The target is an FBA_2 domain-containing protein from Caenorhabditis tropicalis.

Target sequence: MYMWTSNGFPIDELKYVLEKVEISKSFTLCLEKNDDFESGFVRFSMDELTIYQAFWITNETFLAMDCARIKMEGNKNLPIRDFVSQWLSSRNNRFEWLKMSRNWEQLDWNDGFEPMKWNPAIRGRNFQISPIHRVDCEKGIDFLREDGLLATVVQRYDLILFVVWHKRFQPEADNLDLDFW

Starting minibinder: MTLEEKIDLYDEADEAIRKNEDSSFELYRLFHALELYANKGIKMSDEEVKQLVADLKEAIAKQ

Co-folded model of the target and the binder:
């Protein structure tokens, strides 16, 4: 489902759609930037969420997202450390990856986390987000959840990615290039 | 388009959006059209693809 508006943000319409239409697969949203706009809390629950011009996404809305795949462009500084910590403390097996605009703030993963450098014996270099988009995770920071699920944070000058290595925690080296499609 | 051509155009557009705090609606709309064509397998004629590429490159250049 796609919502695309240039005349302001119909928050009541968005909330109605999310409650009544039961979007389970894919939702793409692009709303015109508005300095006076505040959405309040919105609950997103679907397999794939894409938000262009994500300036209006609050911290509470972000941390409450129940999605497999999340892509945001133009988001404000969002609490990525809390998002990762929440996932590490969970048994969420739905979440696959997040891509969003990078925070200007320096992120310290040594405080309150057990970061690991890339080990080629455990995971491959590249994560395949889609048929046309690979992420080079060579310089990524790895986190191992208590149930053995591996995830990686990749920080670039302009974006943050958080990806989960489903089905790849138990790979032989050749299985790391698995067909995703 | 070849897979490599799709990847290169996607990467160019994605980077342009990330570098600009206030990307235009037209750029986002064209980027979404590329996502549908290249990632979701939406069918487009050769003429529609040529027009999408031209429009997207123009929108990137206007950033």
């Amino acid at each position: 489902m796609y919502m695309w508006t240039s005349n302001g943000f119909p928050i009541d319409e968005l909330k109605y759609v999310l409650e009544k239409v039961e979007i389970s697969k894919s939702f793409t949203l692009c709303l015109e930037k508005n300095d006076d706009f505040e959405s309040g809390f919105v609950r997103f629950s679907m397999d794939e969420l894409t938000i262009y011009q994500a300036f209006w996404i609050t911290n509470e809305t972000f941390l409450a997202m129940d999605c497999a795949r999340i892509k945001m462009e133009g988001n404000k500084n969002l609490p990525i450390r809390d998002f990762v910590s929440q996932w590490l403390s969970s048994r969420n097996n739905r979440f696959e990856w997040l891509k969003m605009s990078r925070n200007w703030e320096q992120l310290d993963w040594n405080d309150g986390f057990e970061p690991m450098k890339w080990n080629p014996a455990i995971r491959g270099r590249n994560f395949q987000i889609s048929p046309i988009h690979r992420v080079d995770c060579e310089k990524g920071i790895d986190f191992l959840r208590e149930d053995g699920l591996l995830a990686t944070v990749v920080q670039r000058y302009d974006l943050i990615l958080f990806v989960v290595w489903h089905k790849r925690f138990q790979p032989e080296a050749d299985n790391l290039d698995l067909d995703f499609w | 388009m070849t897979l490599e051509e799709k990847i290169d155009l996607y990467d160019e557009a994605d980077e342009a959006i990330r570098k600009n705090e206030d990307s235009s609606f037209e750029l986002y709309r064209l980027f979404h059209a590329l996502e549908l064509y290249a990632n979701k397998g939406i069918k487009m004629s050769d003429e529609e693809v040529k027009q999408l590429v031209a429009d997207l490159k123009e929108a990137i250049a206007k950033q």

Every structure and every effect on binding described here was computed rather than measured.

The first round swapped Tyr10Trp in the binder's first helix, and predicted binding fell sharply. The tyrosine had hydrogen-bonded to the target's Lys71 and rested against its Ile132 and His133. The variant could not be placed reliably on the target, so one can only suspect that the larger indole did not fit.

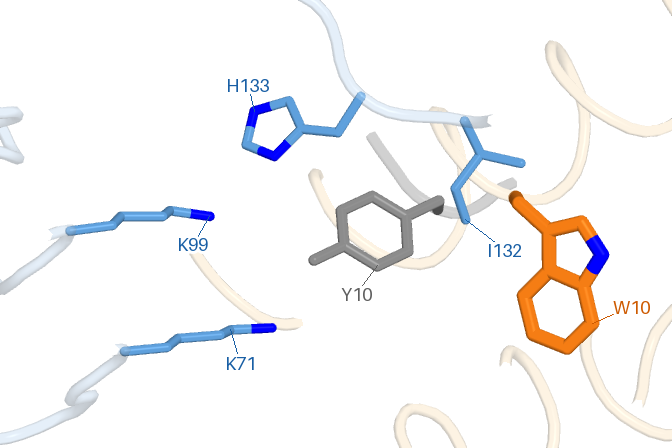
Tyr10Trp overlaid on the earlier pose, with the old side chain gray, the new one orange and target Lys71, Lys99, Ile132 and His133 blue. Dashes in these pictures mark polar contacts in a single prediction; the text counts only contacts that most of the models share.

Phe25Gln, in the second helix, ranked far worse. The phenylalanine had covered target Trp4, Thr5, Ser6, Cys30 and Glu32. No trustworthy complex emerged with glutamine, a flexible polar residue that was probably a poor substitute for the ring's broad nonpolar face.

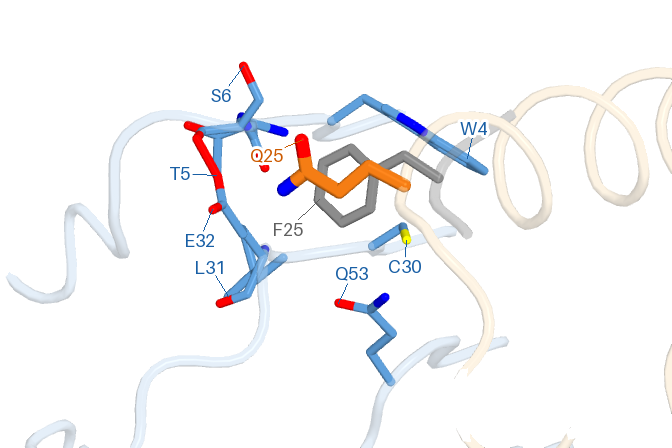
Phe25Gln overlaid on the earlier pose, near target Trp4, Cys30 and Glu32.

With Glu35Ile, also in the second helix, predicted binding was much weaker. The glutamate had only grazed target Lys71, and the variant's placement was uncertain. Losing an acid near a lysine may have mattered, but so faint a contact hardly explained the drop.

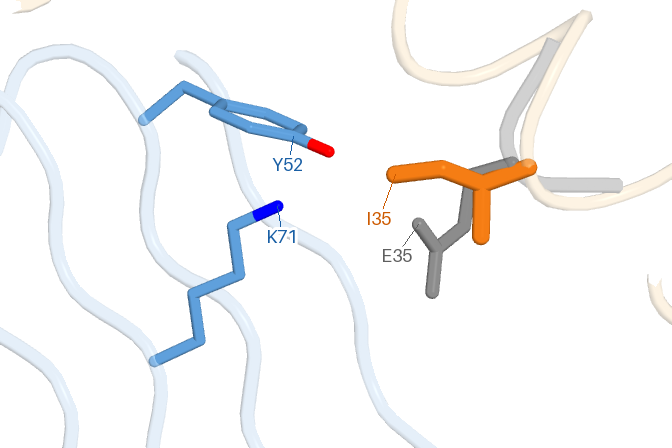
Glu35Ile overlaid on the earlier pose, beside target Tyr52 and Lys71.

Arg29Ile reduced predicted binding. Both side chains lay against target Trp4 from the second helix, but the binder's loop residue Ser23 lost a backbone hydrogen bond with target Gln53, hinting at a shift in seating. The starting design remained the incumbent.

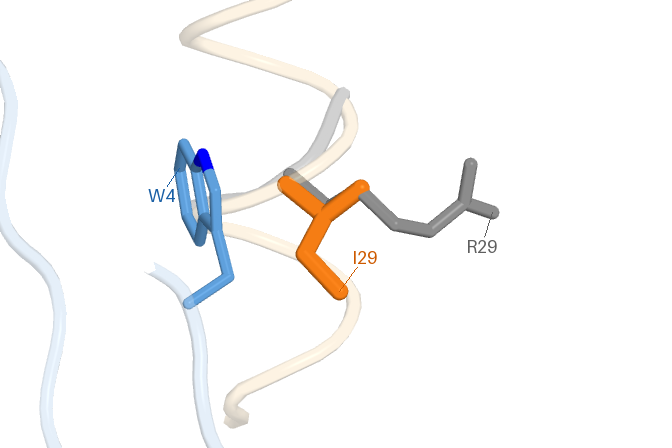
Arg29Ile beside target Trp4.

Arg18Tyr, in the first helix, greatly improved predicted binding and became the incumbent. The arginine had touched target Leu159 and formed a salt bridge with Asp158, but sat near the target's equally positive Lys99. Tyrosine nestled against target Met72, Glu73, Lys99, Met100, Ser101 and Leu159 and hydrogen-bonded to the Met72 backbone. Binder Tyr28 also gained a hydrogen bond to target Glu73, while binder Asp14 no longer crowded that acid. Broader packing and less repulsion apparently outweighed the lost salt bridge.

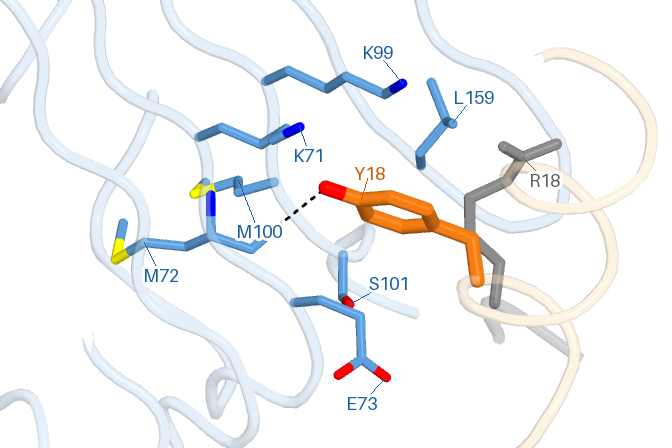
Arg18Tyr among target Met72, Glu73, Lys99, Met100, Ser101 and Leu159.

Asn39Phe, in the second helix, ranked far below the new incumbent. The asparagine had hydrogen-bonded to target Ser130 and touched Ile132, and phenylalanine kept only the latter contact. Binder Asp11 gained a hydrogen bond to target His133, but binder Lys6 and Ala38 both left Ile132, suggesting that the ring disturbed its neighbours' packing.

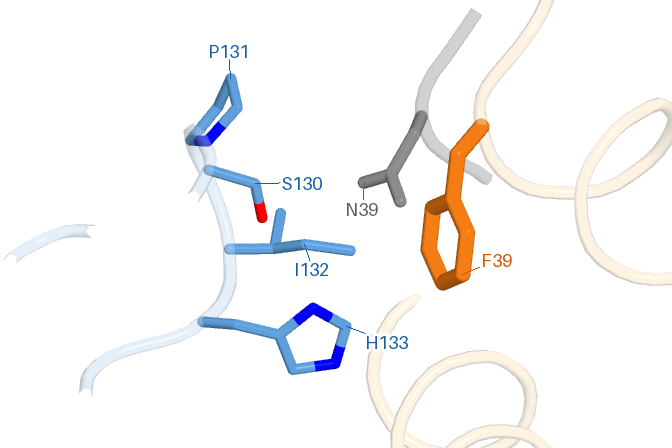
Asn39Phe near target Ser130, Ile132 and His133.

Predicted binding dropped steeply with Tyr18Ala. Of the tyrosine's target partners, the methyl group reached only Leu159. Binder Tyr28 lost its bond to target Glu73, and binder Asp14 again approached that acid. The earlier gain evidently required more than removing arginine's charge.

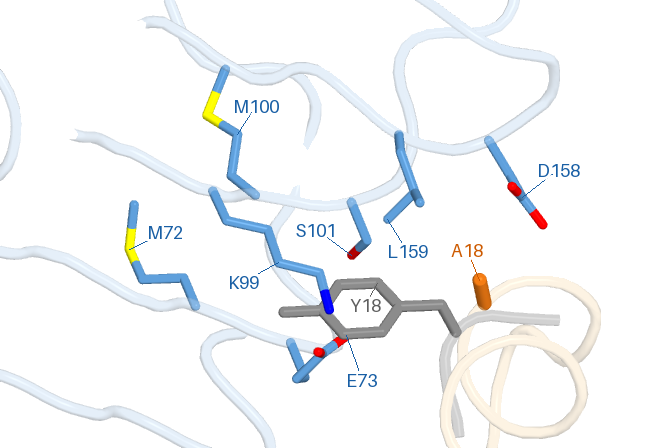
Tyr18Ala with target Met72, Glu73, Lys99 and Leu159.

Tyr18Phe left predicted binding essentially unchanged. Phenylalanine gave up the hydrogen bond and packing with target Met72 but held on to Glu73, Lys99, Met100, Ser101 and Leu159. This suggested that the ring did most of the work and the hydroxyl was dispensable. The incumbent kept its tyrosine.

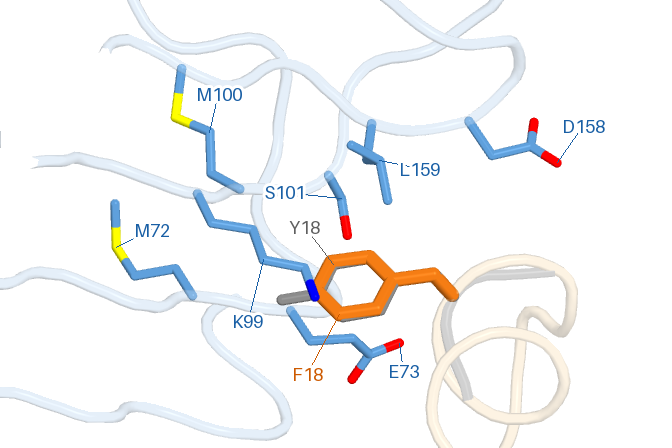
Tyr18Phe among target Met72, Glu73, Lys99, Met100, Ser101 and Leu159.

Ser23Pro, in the loop between the helices, ranked about level and was not adopted. Serine had only brushed target Gln53, and proline skimmed both Gln53 and Glu73. With so little side-chain contact, the position seemed able to accept a rigid residue without gaining from it.

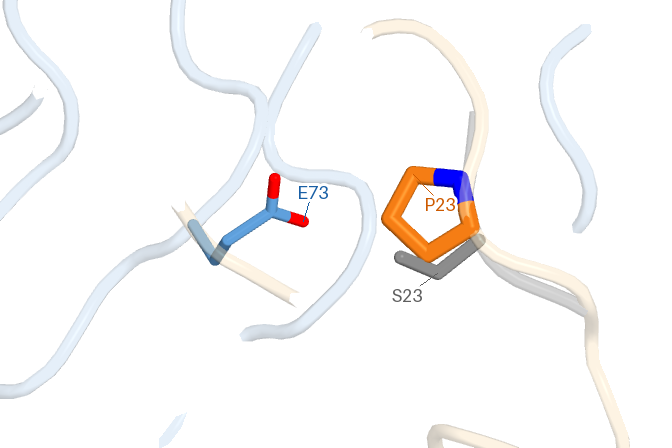
Ser23Pro near target Glu73.

Tyr18Glu made predicted binding far weaker. The glutamate abandoned all the ring's partners and touched only target Asp158, while binder Tyr28 lost its bond to target Glu73. A carboxylate probably suited neither the nonpolar surfaces here nor the nearby acids, despite the presence of target Lys99.

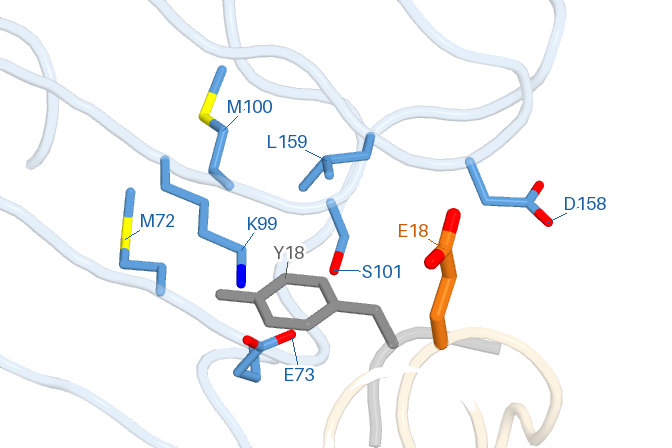
Tyr18Glu with target Glu73, Lys99, Asp158 and Leu159.

The next round, Tyr18His, ranked much worse than the incumbent. Histidine hydrogen-bonded to target Glu73, but its packing shrank to Ser101 and Leu159. Binder Tyr28 lost both its Glu73 bond and its contact with target Cys30. A smaller, more polar ring seemingly could not fill the site as tyrosine or phenylalanine did.

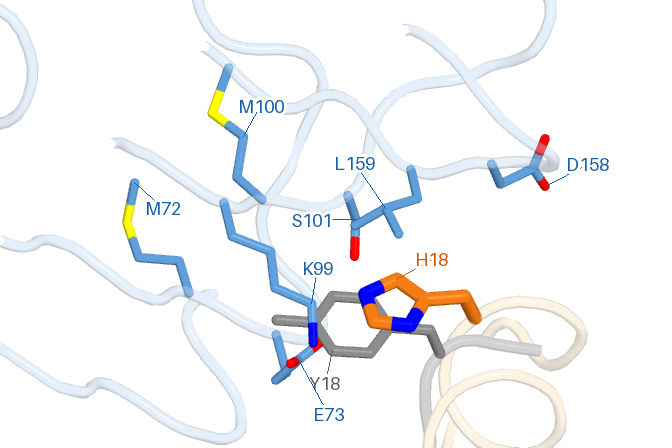
Tyr18His with target Glu73, Ser101 and Leu159.

Phe31Tyr, in the second helix, improved predicted binding and joined Tyr18 in the incumbent. Either ring leaned on target Tyr52, and the added hydroxyl made no evident hydrogen bond to the target. Elsewhere, binder Tyr10 gained one to target His133, and binder Ile17 drew away from target Glu73. The benefit may have been indirect, but the contacts did not settle it.

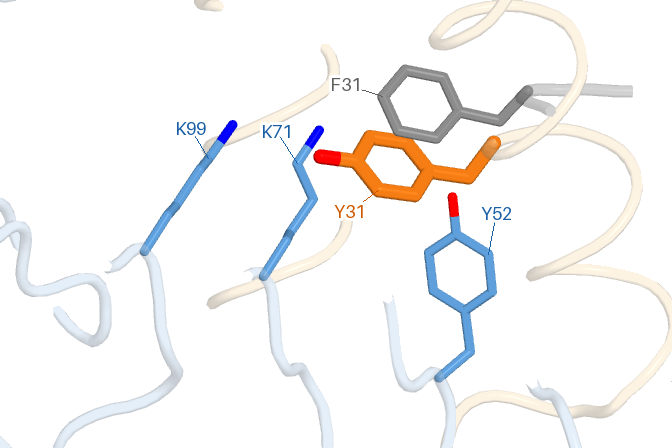
Phe31Tyr near target Tyr52, Lys71 and Lys99.

Predicted binding weakened with Glu4Tyr, near the start of the first helix. The glutamate had formed a salt bridge with target Arg134, whereas tyrosine found no lasting partner. Binder Ile7 also left Arg134, and hydrogen bonds from binder Ser23 and His32 to target Gln53 and Tyr52 disappeared, although some packing was gained elsewhere. The charge pair probably helped hold this end of the helix.

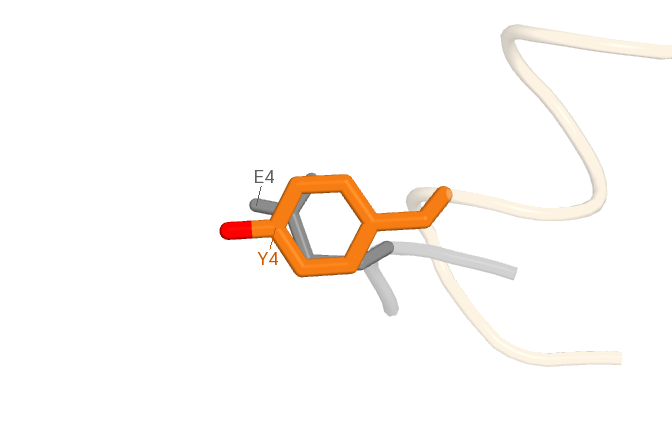
Glu4Tyr with the old binder overlaid on the new pose and no target residue close enough to be drawn.

Arg29Pro ranked better and was carried forward. Proline, like arginine and isoleucine, lay against target Trp4, so that contact did not distinguish them. Binder Glu35 now touched and hydrogen-bonded to target Tyr52, while binder Asn39 gave up its bond to target Ser130 and settled against His133. Binder Tyr10 lost its bond to that histidine. Proline usually strains a helix, but here it may have adjusted how the second helix met the target's strands.

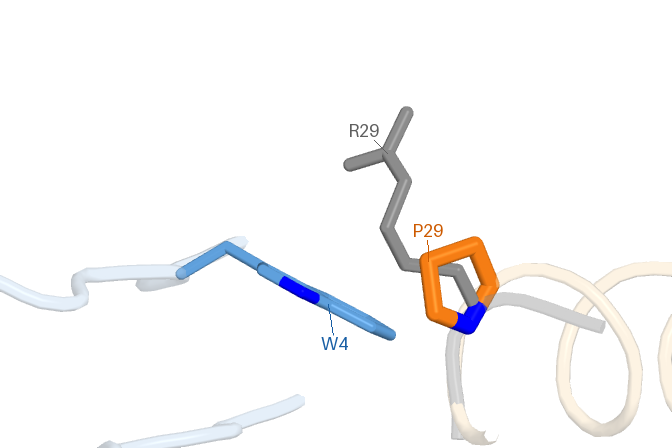
Arg29Pro beside target Trp4.

Leu3Phe, at the binder's amino-terminal end, sharply reduced predicted binding. Leucine had scarcely reached target Pro131 and Ile132, and phenylalanine pressed against both. Despite this and a few other new contacts, binder Glu4 and Ile7 lost their hold on target Arg134, and binder Ser23 its backbone bond with target Gln53. The extra bulk plausibly pushed the binder out of position.

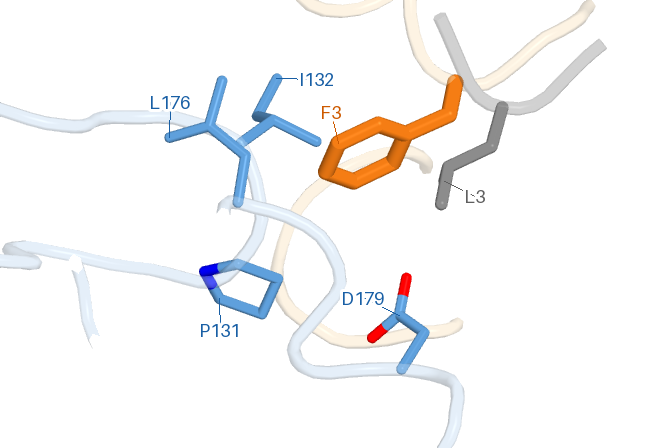
Leu3Phe near target Pro131 and Ile132, with the old binder overlaid on the new pose.

With Phe25Leu, the design ranked far worse. The ring had spanned target Trp4, Thr5, Ser6, Cys30, Leu31 and Glu32, but leucine reached only Glu32. Binder Glu35 also came away from target Tyr52, and binder Ser23 lost its bond with target Gln53. Taken with the glutamine result, this suggested a need for a large, flat side chain, beyond mere hydrophobicity.

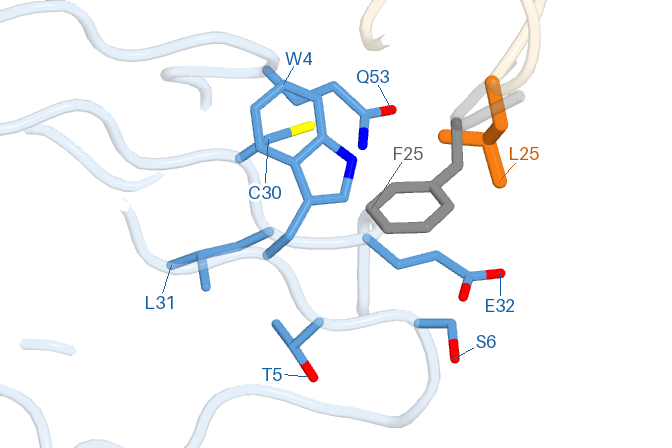
Phe25Leu with target Trp4, Cys30, Leu31 and Glu32.

The best design overall carried Arg18Tyr/Arg29Pro/Phe31Tyr. Its interface was modelled with confidence, and its predicted binding was far stronger than that of the start.

Final minibinder: MTLEEKIDLYDEADEAIYKNEDSSFELYPLYHALELYANKGIKMSDEEVKQLVADLKEAIAKQ

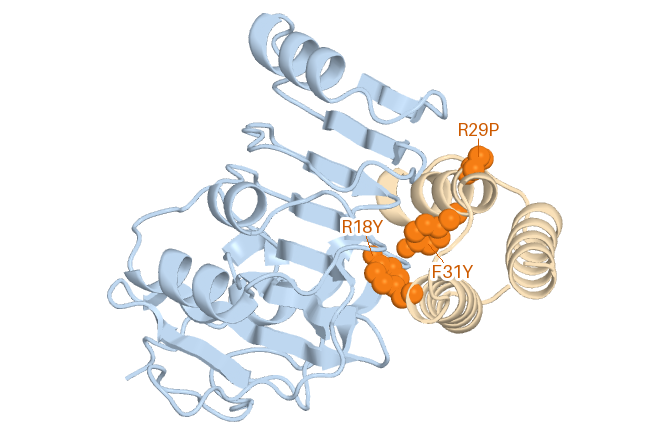
The final complex, with the target pale blue, the binder pale orange and the side chains that differ from the start as orange spheres.

Above all, the predictions favored two aromatic anchors on the binder: tyrosine or phenylalanine at position 18, against the target's Glu73, Lys99 to Ser101 and Leu159, and phenylalanine at position 25, over its Trp4 and Cys30. Smaller or charged replacements fared poorly. Binder Tyr28 and His32, never varied, extended the packing across target Trp4 and Tyr52, and Tyr31 and Pro29 were preferred alongside them for less certain reasons.

Around this core, the predictions favored keeping the binder's acids at positions 4 and 35, paired with target Arg134 and Lys71, and its compact, polar Asn39 beside target His133. They argued against enlarging binder positions 3, 10 and 39 near the target's Pro131 to His133 stretch, and against trading either acid for a bulky uncharged residue.